The starting design is a 66-residue minibinder that lays its first two helices, and the loop after the second, against a largely helical patch of a bacterial glycoside hydrolase family protein. All structures and outcomes described here are computed, and none has been measured.

Target sequence: PITRERARELAINLLEQQYGACVRDSLGDTRVHAAEFAQAVDFAGQYGCGAWRGSSMLARTRAGDYAGACHSYLSWRFMTSTQPLQGFSAYRWDDAGRPTRWRFDCSAPGNKVCRGVWTRQQVRHAACMEAQP

Starting binder sequence: MSEIARRFYIFLERIRDHPEQVPLSEEQKEDLRAVLEYMLQGINPLDGSPVTEEQKKLIRKVLKIL

On binder helix 1, Ile4, Phe8 and Phe11 gather around target Leu15, and Glu3 forms a salt bridge with target Arg120. Helix 2 covers target Ala7, Leu10, Ala11 and Leu14, with its Tyr38 against the target's N-terminal end. Mutations are always in the binder, and each mutant is compared with the reference, the best design so far, which is initially the starting design.

The first mutant has methionine in place of Phe8, which packs against target Ala11 and Leu15, and leucine in place of Asp31, which lies on target Leu10. The predicted effect is neutral. Met8 retains only Leu15, and Leu31 still meets Leu10. A flexible nonpolar chain appears to be an adequate substitute for the ring at position 8.

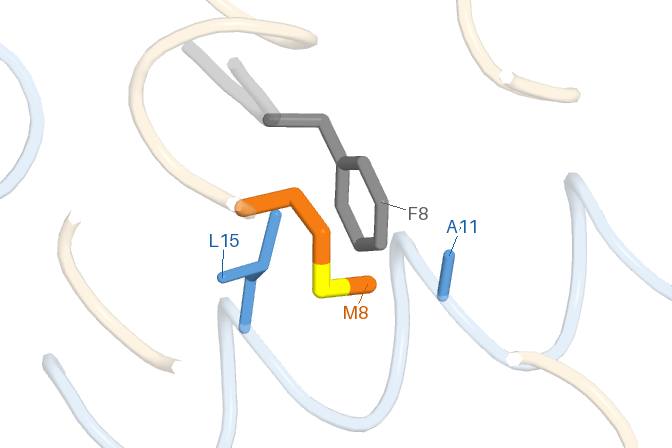
Methionine in place of Phe8 near target Ala11 and Leu15, with the old side chain gray, the new one orange and target residues blue. The close-ups each come from a single predicted structure, whose polar contacts are dashed; some don't hold up in repeat predictions, and the text doesn't count them.

Next, asparagine takes the place of Asp31, beside target Leu10, and aspartate that of Thr52, a loop residue with no lasting target contact. Little changes in the prediction. Asn31 keeps Leu10, and Asp52 stays clear of the target. Since aspartate, leucine and asparagine all make the same contact, charge probably matters little at position 31.

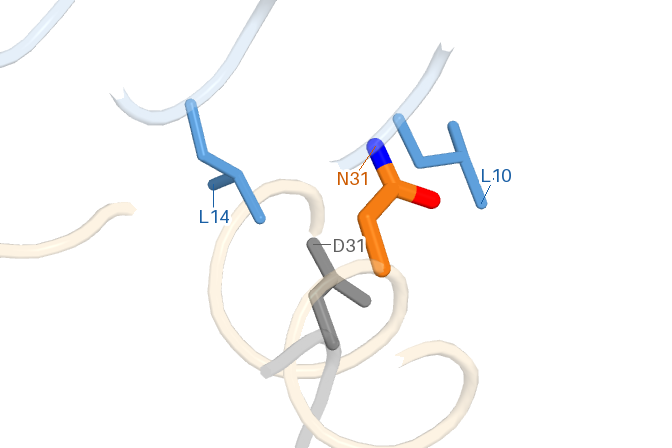
Asparagine in place of Asp31, with target Leu10 and Leu14.

Methionine in place of Phe8, on target Ala11 and Leu15, is now paired with aspartate in place of Gly48, a loop residue that grazes target Arg4. The pair has a negligible predicted effect. Met8 holds both partners and Asp48 forms a salt bridge with Arg4. However, binder Pro45 loses its backbone hydrogen bond to that arginine and binder Ile4 leaves target Leu15, so gains and losses may cancel.

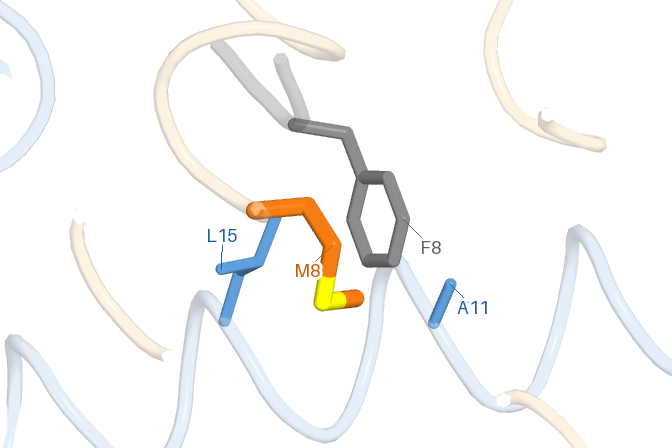
Methionine in place of Phe8, with target Ala11 and Leu15.

Another mutant carries arginine in place of Pro23, a loop residue without a stable target contact, and tryptophan in place of Ala34, which only brushes target Ile2 and Leu10. The predicted effect is again neutral. Arg23 pairs with target Asp25, and Trp34 rests on Ile2. Both contacts lie toward the edge of the site, where solvent exposure may limit their value.

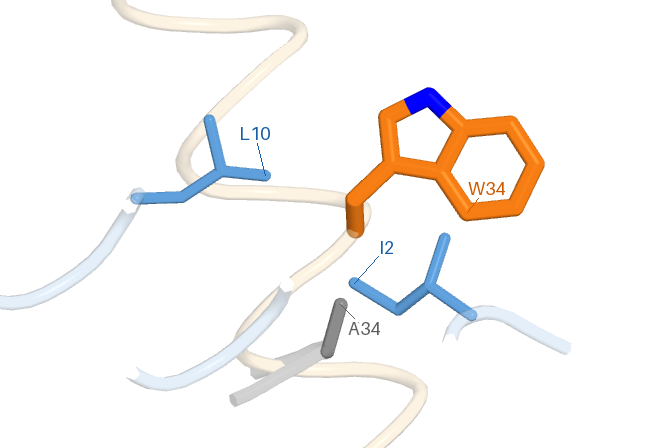
Tryptophan in place of Ala34, with target Ile2 and Leu10.

Methionine in place of Val35 alters a helix 2 residue seated on target Ala7, Leu10 and Ala11. It comes with isoleucine in place of Pro45, which lies on target Ala7 and Arg8 and hydrogen-bonds through the backbone to Arg4. Here the predicted effect is negative. Met35 keeps only Ala7, while Ile45 trades Arg8 for Ile2. Binder Ile4 and Phe8 lose target Leu15, and binder Leu32 loses target Leu14. The longer methionine may fit poorly where compact valine sat, although the loop mutation could also contribute.

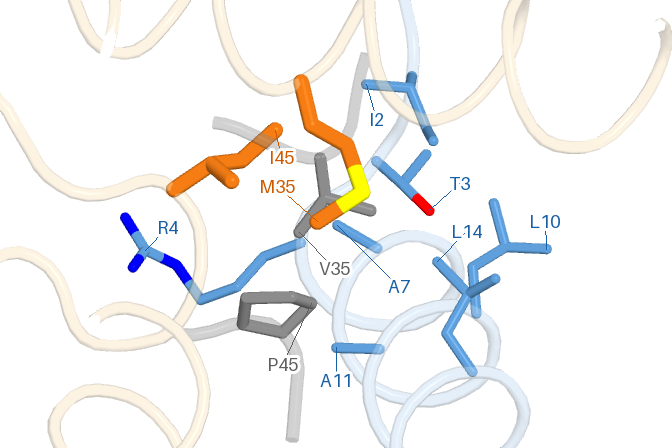
Methionine in place of Val35 and isoleucine in place of Pro45, with target Ile2, Thr3, Arg4, Ala7, Leu10, Ala11 and Leu14.

The next mutant has lysine in place of Leu24, a loop residue that does not engage the target, and alanine in place of Leu32, which contacts target Leu14. These mutations leave the prediction essentially unchanged. Lys24 finds no partner, and Ala32 still reaches Leu14, though binder Gln28 no longer packs there. A small side chain seems sufficient at position 32.

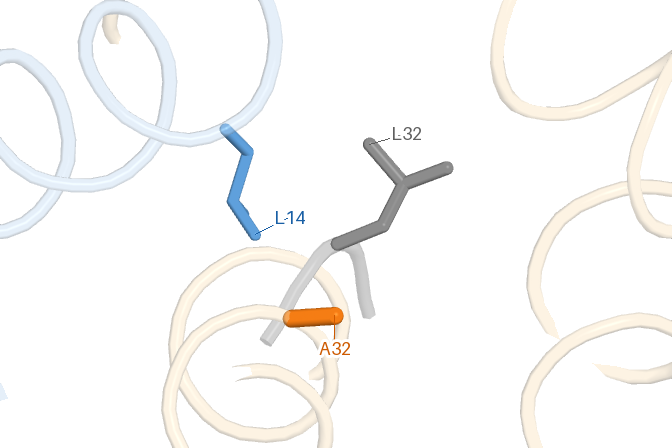
Alanine in place of Leu32, with target Leu14.

Phenylalanine in place of Leu46, a loop residue lying on target Ala11 and Ile12, is combined with isoleucine in place of Val51, which has no regular target contact. The predicted effect is positive, and this mutant becomes the reference, carrying both mutations forward. Phe46 keeps Ala11 and exchanges Ile12 for Arg8. A flat ring suits the long side chain of arginine and is a plausible source of the gain, but Ile51, still off the interface, might help by supporting the loop.

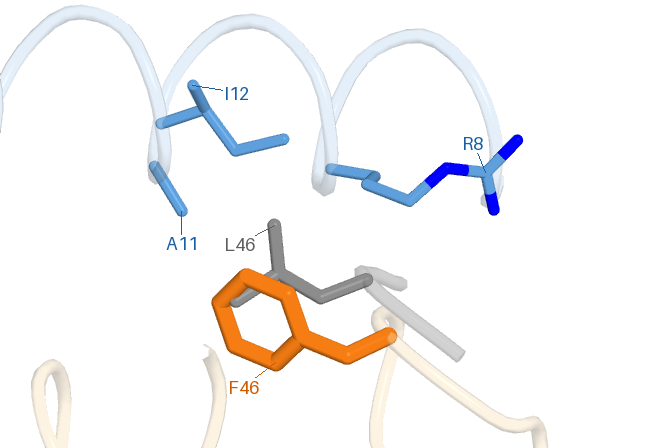
Phenylalanine in place of Leu46, with target Arg8, Ala11 and Ile12.

Two aromatic residues are then changed together, with isoleucine in place of Phe11, which covers target Leu15 and Gln18, and alanine in place of Tyr38, which spans target Ile2, Thr3, Arg4 and Ala7. The mutant has a negative predicted effect. Ile11 meets target Tyr19 instead, and Ala38 merely skims target Pro1 and Ile2. New contacts from binder Ile43 and Asn44 to target Arg4 apparently cannot replace the broad surfaces of the rings, whose separate contributions are unresolved.

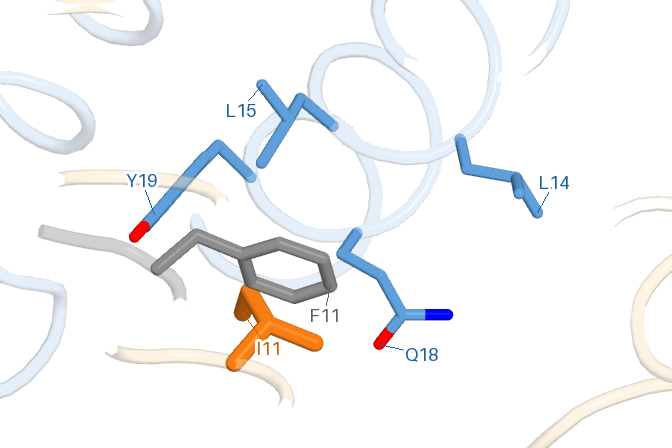
Isoleucine in place of Phe11, with target Leu14, Leu15, Gln18 and Tyr19.

Methionine in place of Phe8, over target Ala11 and Leu15, returns alongside glutamine in place of Arg14, a helix 1 residue hydrogen-bonded to target Tyr19. For this pair the predicted effect is negative. Met8 preserves its packing, whereas Gln14 loses the hydrogen bond and comes only marginally near target Gln18 and Cys49. Because Met8 is tolerated in earlier mutants, the shorter, uncharged glutamine is the likelier cause.

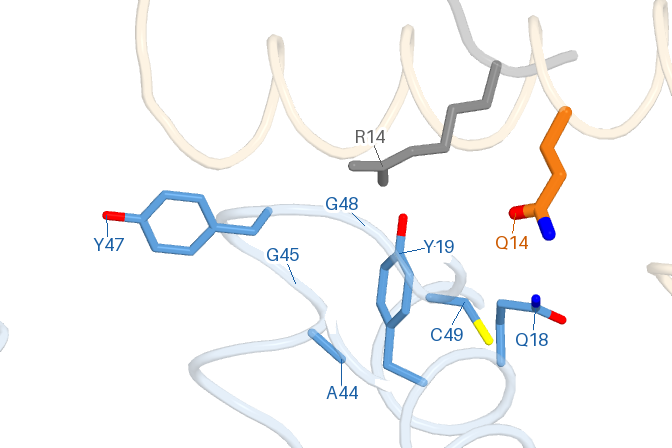
Glutamine in place of Arg14, with target Gln18, Tyr19, Ala44, Gly45, Tyr47, Gly48 and Cys49.

The following mutant has histidine in place of Pro23, now just within reach of target Gln18, and tyrosine in place of Leu32, on target Leu14. Its predicted effect is negative. His23 makes no persistent contact, and Tyr32 stays on Leu14. Binder Arg7 gains a hydrogen bond to the backbone of target Gly45 but loses a salt bridge with target Asp42, while binder Phe11 and Phe46 lose target Leu15 and Arg8, respectively. Tyrosine may be bulky enough to shift the binder, though His23 cannot be excluded.

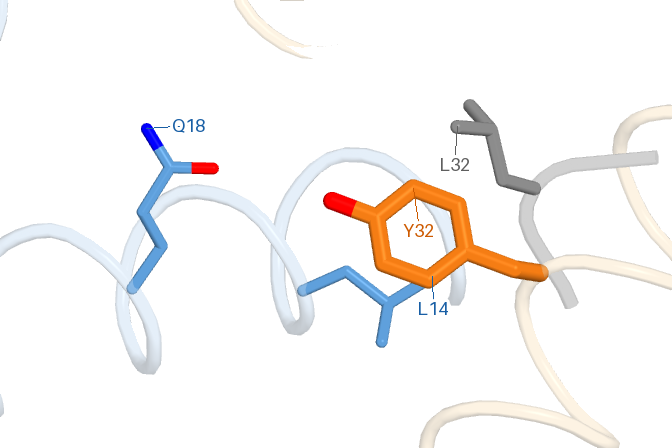
Tyrosine in place of Leu32, with target Leu14 and Gln18.

Valine in place of Leu32, again on target Leu14, is tested with tyrosine in place of Pro45, which contacts target Arg4, Ala7 and Arg8. No clear effect is predicted. Val32 maintains its contact, consistent with a position that accepts smaller aliphatic residues. Tyr45 has no consistent contact with the target, and the contacts do not explain why this costs so little.

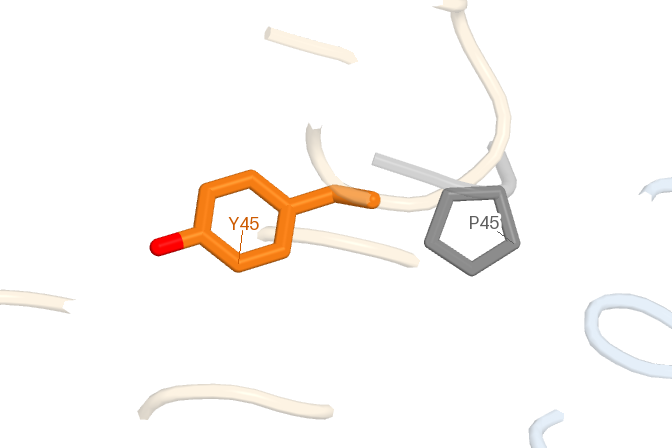
Tyrosine in place of Pro45, with the old binder overlaid on the new pose and no target residue near enough to draw.

On helix 1, threonine takes the place of Phe8, which lies over target Ala11 and Leu15, and tryptophan that of Phe11, over target Leu15 and Gln18. A negative effect is predicted. Trp11 keeps its partners and adds target Leu14, but Thr8 hardly reaches Leu15. Unlike methionine, threonine is probably too short and polar to cover this nonpolar surface, although crowding by tryptophan is also possible.

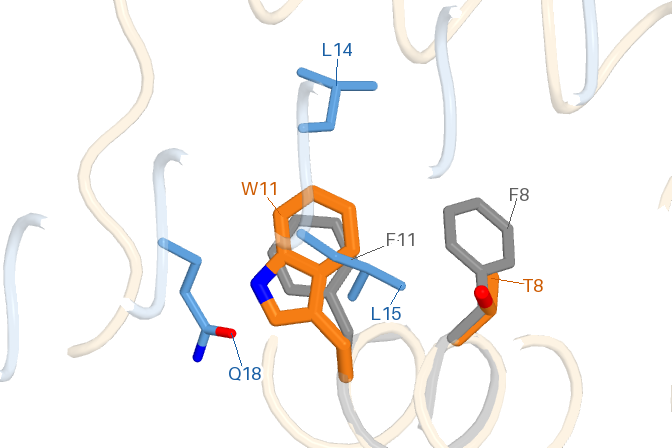
Tryptophan in place of Phe11 and threonine in place of Phe8, with target Leu14, Leu15 and Gln18 and the old binder overlaid on the new pose.

The next mutant has tyrosine in place of both Pro23, which grazes target Gln18, and Gln28, a helix 2 residue that rests on target Leu14 and hydrogen-bonds to Gln17. Together they have a negative predicted effect. Tyr23 finds no partner. Tyr28 packs against both Leu14 and Gln17, but its hydrogen bond goes to the Leu14 backbone. Binder Val35 loses target Ala7 and binder Phe46 loses target Arg8, suggesting that the added bulk unsettles packing farther along the site.

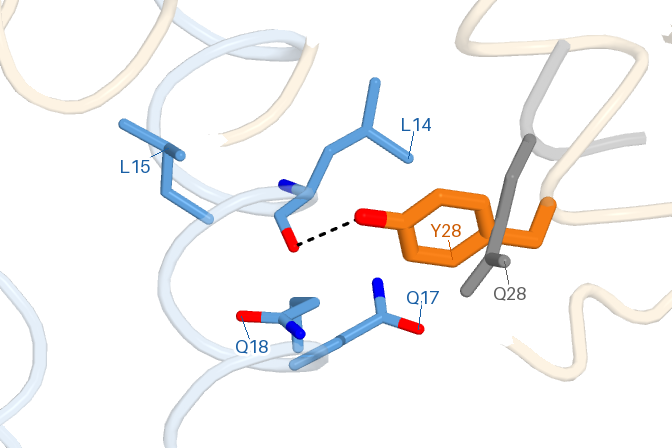
Tyrosine in place of Gln28, with target Leu14, Leu15, Gln17 and Gln18.

Glutamate in place of Ile4, which touches target Ile12 and Leu15, is combined with tyrosine in place of Asp47, a loop residue at the fringe of target Arg4. This time the predicted effect is positive, and both mutations pass into a new reference. Glu4 keeps Ile12 and forms a salt bridge with target Arg8, while Tyr47 lies against Arg4. Either charge pairing or ring packing could account for the gain, which comes despite binder Val35 losing target Ala7.

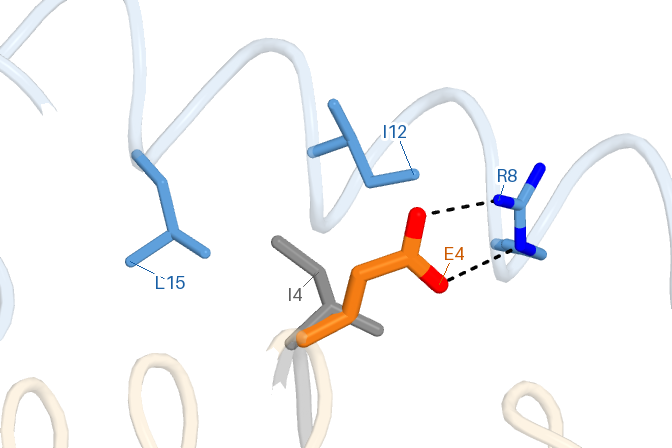
Glutamate in place of Ile4, with target Arg8, Ile12 and Leu15.

Tyrosine in place of Ile10, which skirts target Gly45 and Gln46, accompanies glutamine in place of Arg14, now hydrogen-bonded to the backbone of those residues and to target Tyr19. The predicted effect proves negative. Tyr10 only brushes Tyr19, Gln14 disengages, and binder Phe11 also loses its hold on Tyr19. Glutamine probably lacks the reach and hydrogen-bond donors to bridge these groups.

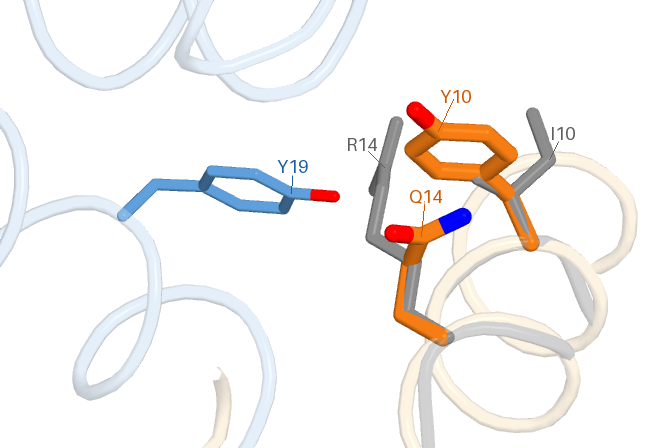
Glutamine in place of Arg14 and tyrosine in place of Ile10, with target Tyr19 and the old binder overlaid on the new pose.

Another mutant carries leucine in place of Ala34, which lies just short of packing on target Ile2, and valine in place of Ile65, on helix 3 away from the interface. With a positive predicted effect, it becomes the reference and both mutations are retained. Leu34 packs against target Leu10, while binder Phe11 gains target Leu14 and binder Val22 gains target Gln18. Leucine may fill space beside Leu10 that the earlier tryptophan, resting on Ile2, does not. Val65 still makes no contact, though an indirect role remains possible.

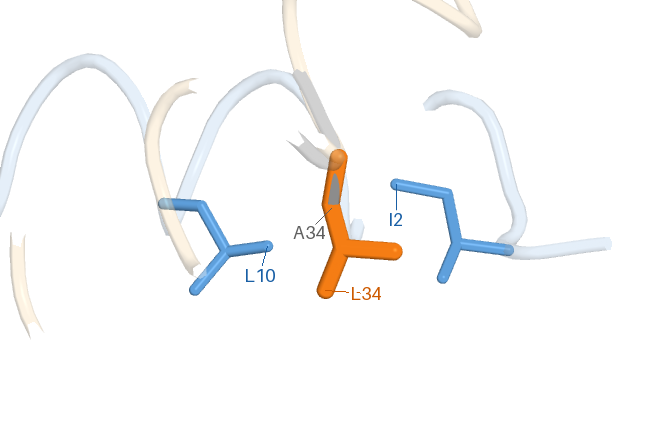
Leucine in place of Ala34, with target Ile2 and Leu10.

Asparagine in place of Arg14, which hydrogen-bonds to target Tyr19, Gly45 and Gln46, is paired with glutamine in place of Pro45, on target Ala7 and Arg8. The predicted effect is strongly negative. Neither new residue holds a contact, and the salt bridge from binder Glu4 to target Arg8 breaks as binder Tyr47 takes up contact with that arginine. Each mutant lacking Arg14 fares worse, which implicates its hydrogen bonds, though Gln45 may add to the loss.

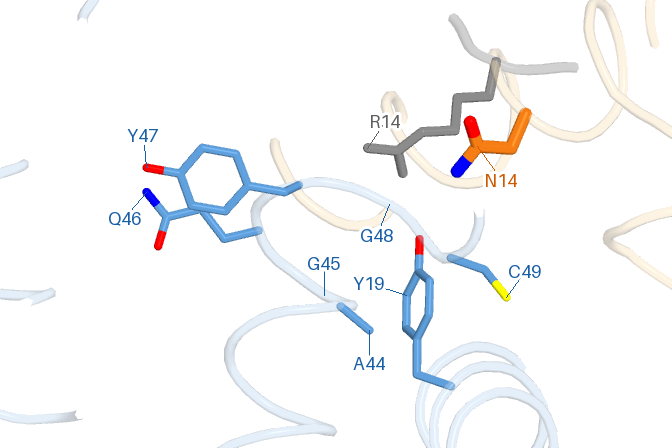
Asparagine in place of Arg14, with target Tyr19, Ala44, Gly45, Gln46, Tyr47, Gly48 and Cys49.

Tyrosine is then put in place of Glu3, which is salt-bridged to target Arg120, and of Val22, a loop residue on target Gln18. On balance, the predicted effect is neutral. Tyr3 lies against Arg120, and Tyr22 packs on target Tyr19 and Cys49, hydrogen-bonding to the cysteine backbone. These gains may be offset by loss of the salt bridge and of binder Phe11's contact with target Leu14.

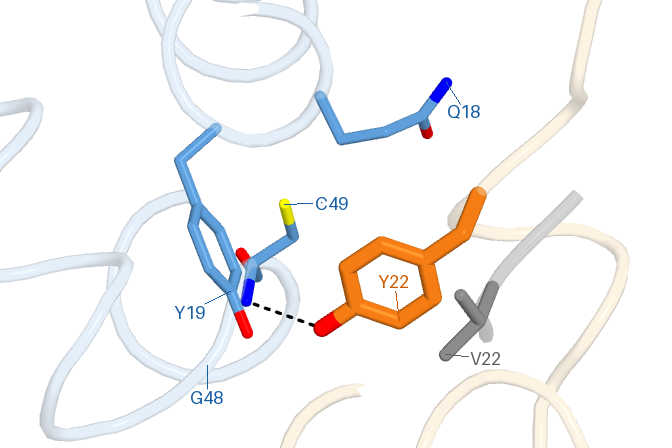
Tyrosine in place of Val22, with target Gln18, Tyr19, Gly48 and Cys49.

Glutamine in place of Arg7 changes a helix 1 residue that forms a salt bridge and hydrogen bonds with target Asp42 and Gln46 and lies over Gly45, close to the like charges of target Arg120 and Arg124. It comes with isoleucine in place of Phe46, on target Arg8 and Ala11. A large negative effect is predicted. Gln7 meets only target Tyr19, Ile46 keeps only Ala11, and the salt bridges of binder Glu3 and Glu4 disappear. The arginine's polar network probably outweighs nearby repulsion, but loss of the ring may share responsibility.

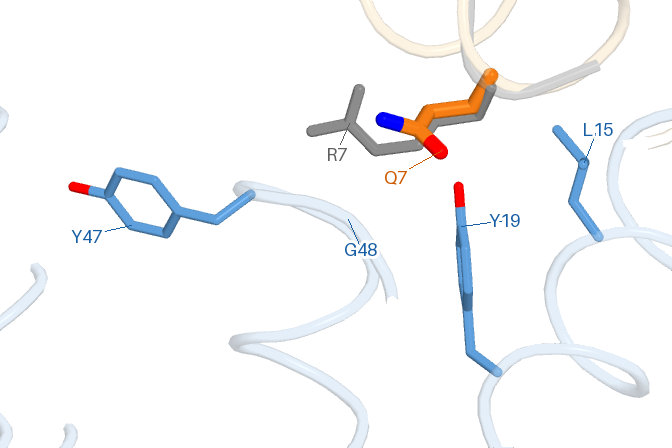
Glutamine in place of Arg7, with target Leu15, Tyr19, Tyr47 and Gly48 and the old binder overlaid on the new pose.

The best design overall carries Glu4, Leu34, Phe46, Tyr47, Ile51 and Val65. It is predicted to be far better than the starting design, and its interface is modelled with confidence.

Final binder sequence: MSEEARRFYIFLERIRDHPEQVPLSEEQKEDLRLVLEYMLQGINPFYGSPITEEQKKLIRKVLKVL

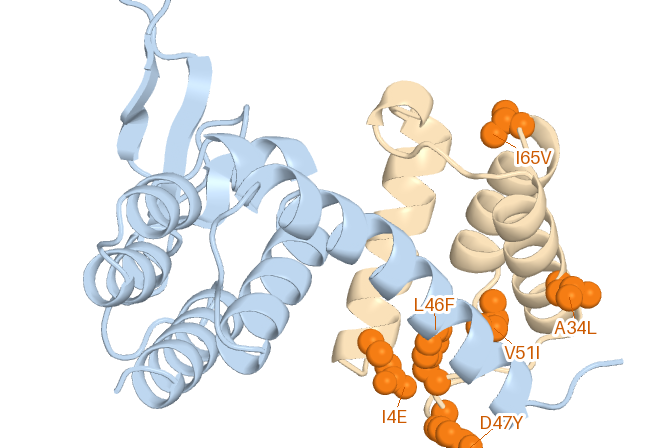
The final complex, with the target pale blue, the binder pale orange and side chains that differ from the start as orange spheres.

For this target, the predictions favor a nonpolar center flanked by specific polar contacts, with the caution that mutations are only assessed in pairs. The target's Leu10, Ala11, Leu14 and Leu15 are well covered by phenylalanine or methionine at binder position 8, phenylalanine at 11, a small or medium aliphatic residue at 32, leucine at 34 and valine at 35. Binder Arg7 and Arg14 supply long, positively charged hydrogen-bond donors for target Asp42, Tyr19, Gly45 and Gln46, and binder Gln28 bonds to target Gln17. Target Arg4 and Arg8 are suited by aromatic rings at binder positions 38, 46 and 47 and by glutamate at 4.

The predictions disfavor shortening binder Arg7 or Arg14, replacing the interface rings with small or branched side chains, and adding bulk at binder positions 28, 32 or 35. Binder position 31 appears permissive, and extra peripheral contacts bring little predicted benefit unless the central packing and the arginine hydrogen bonds are also preserved.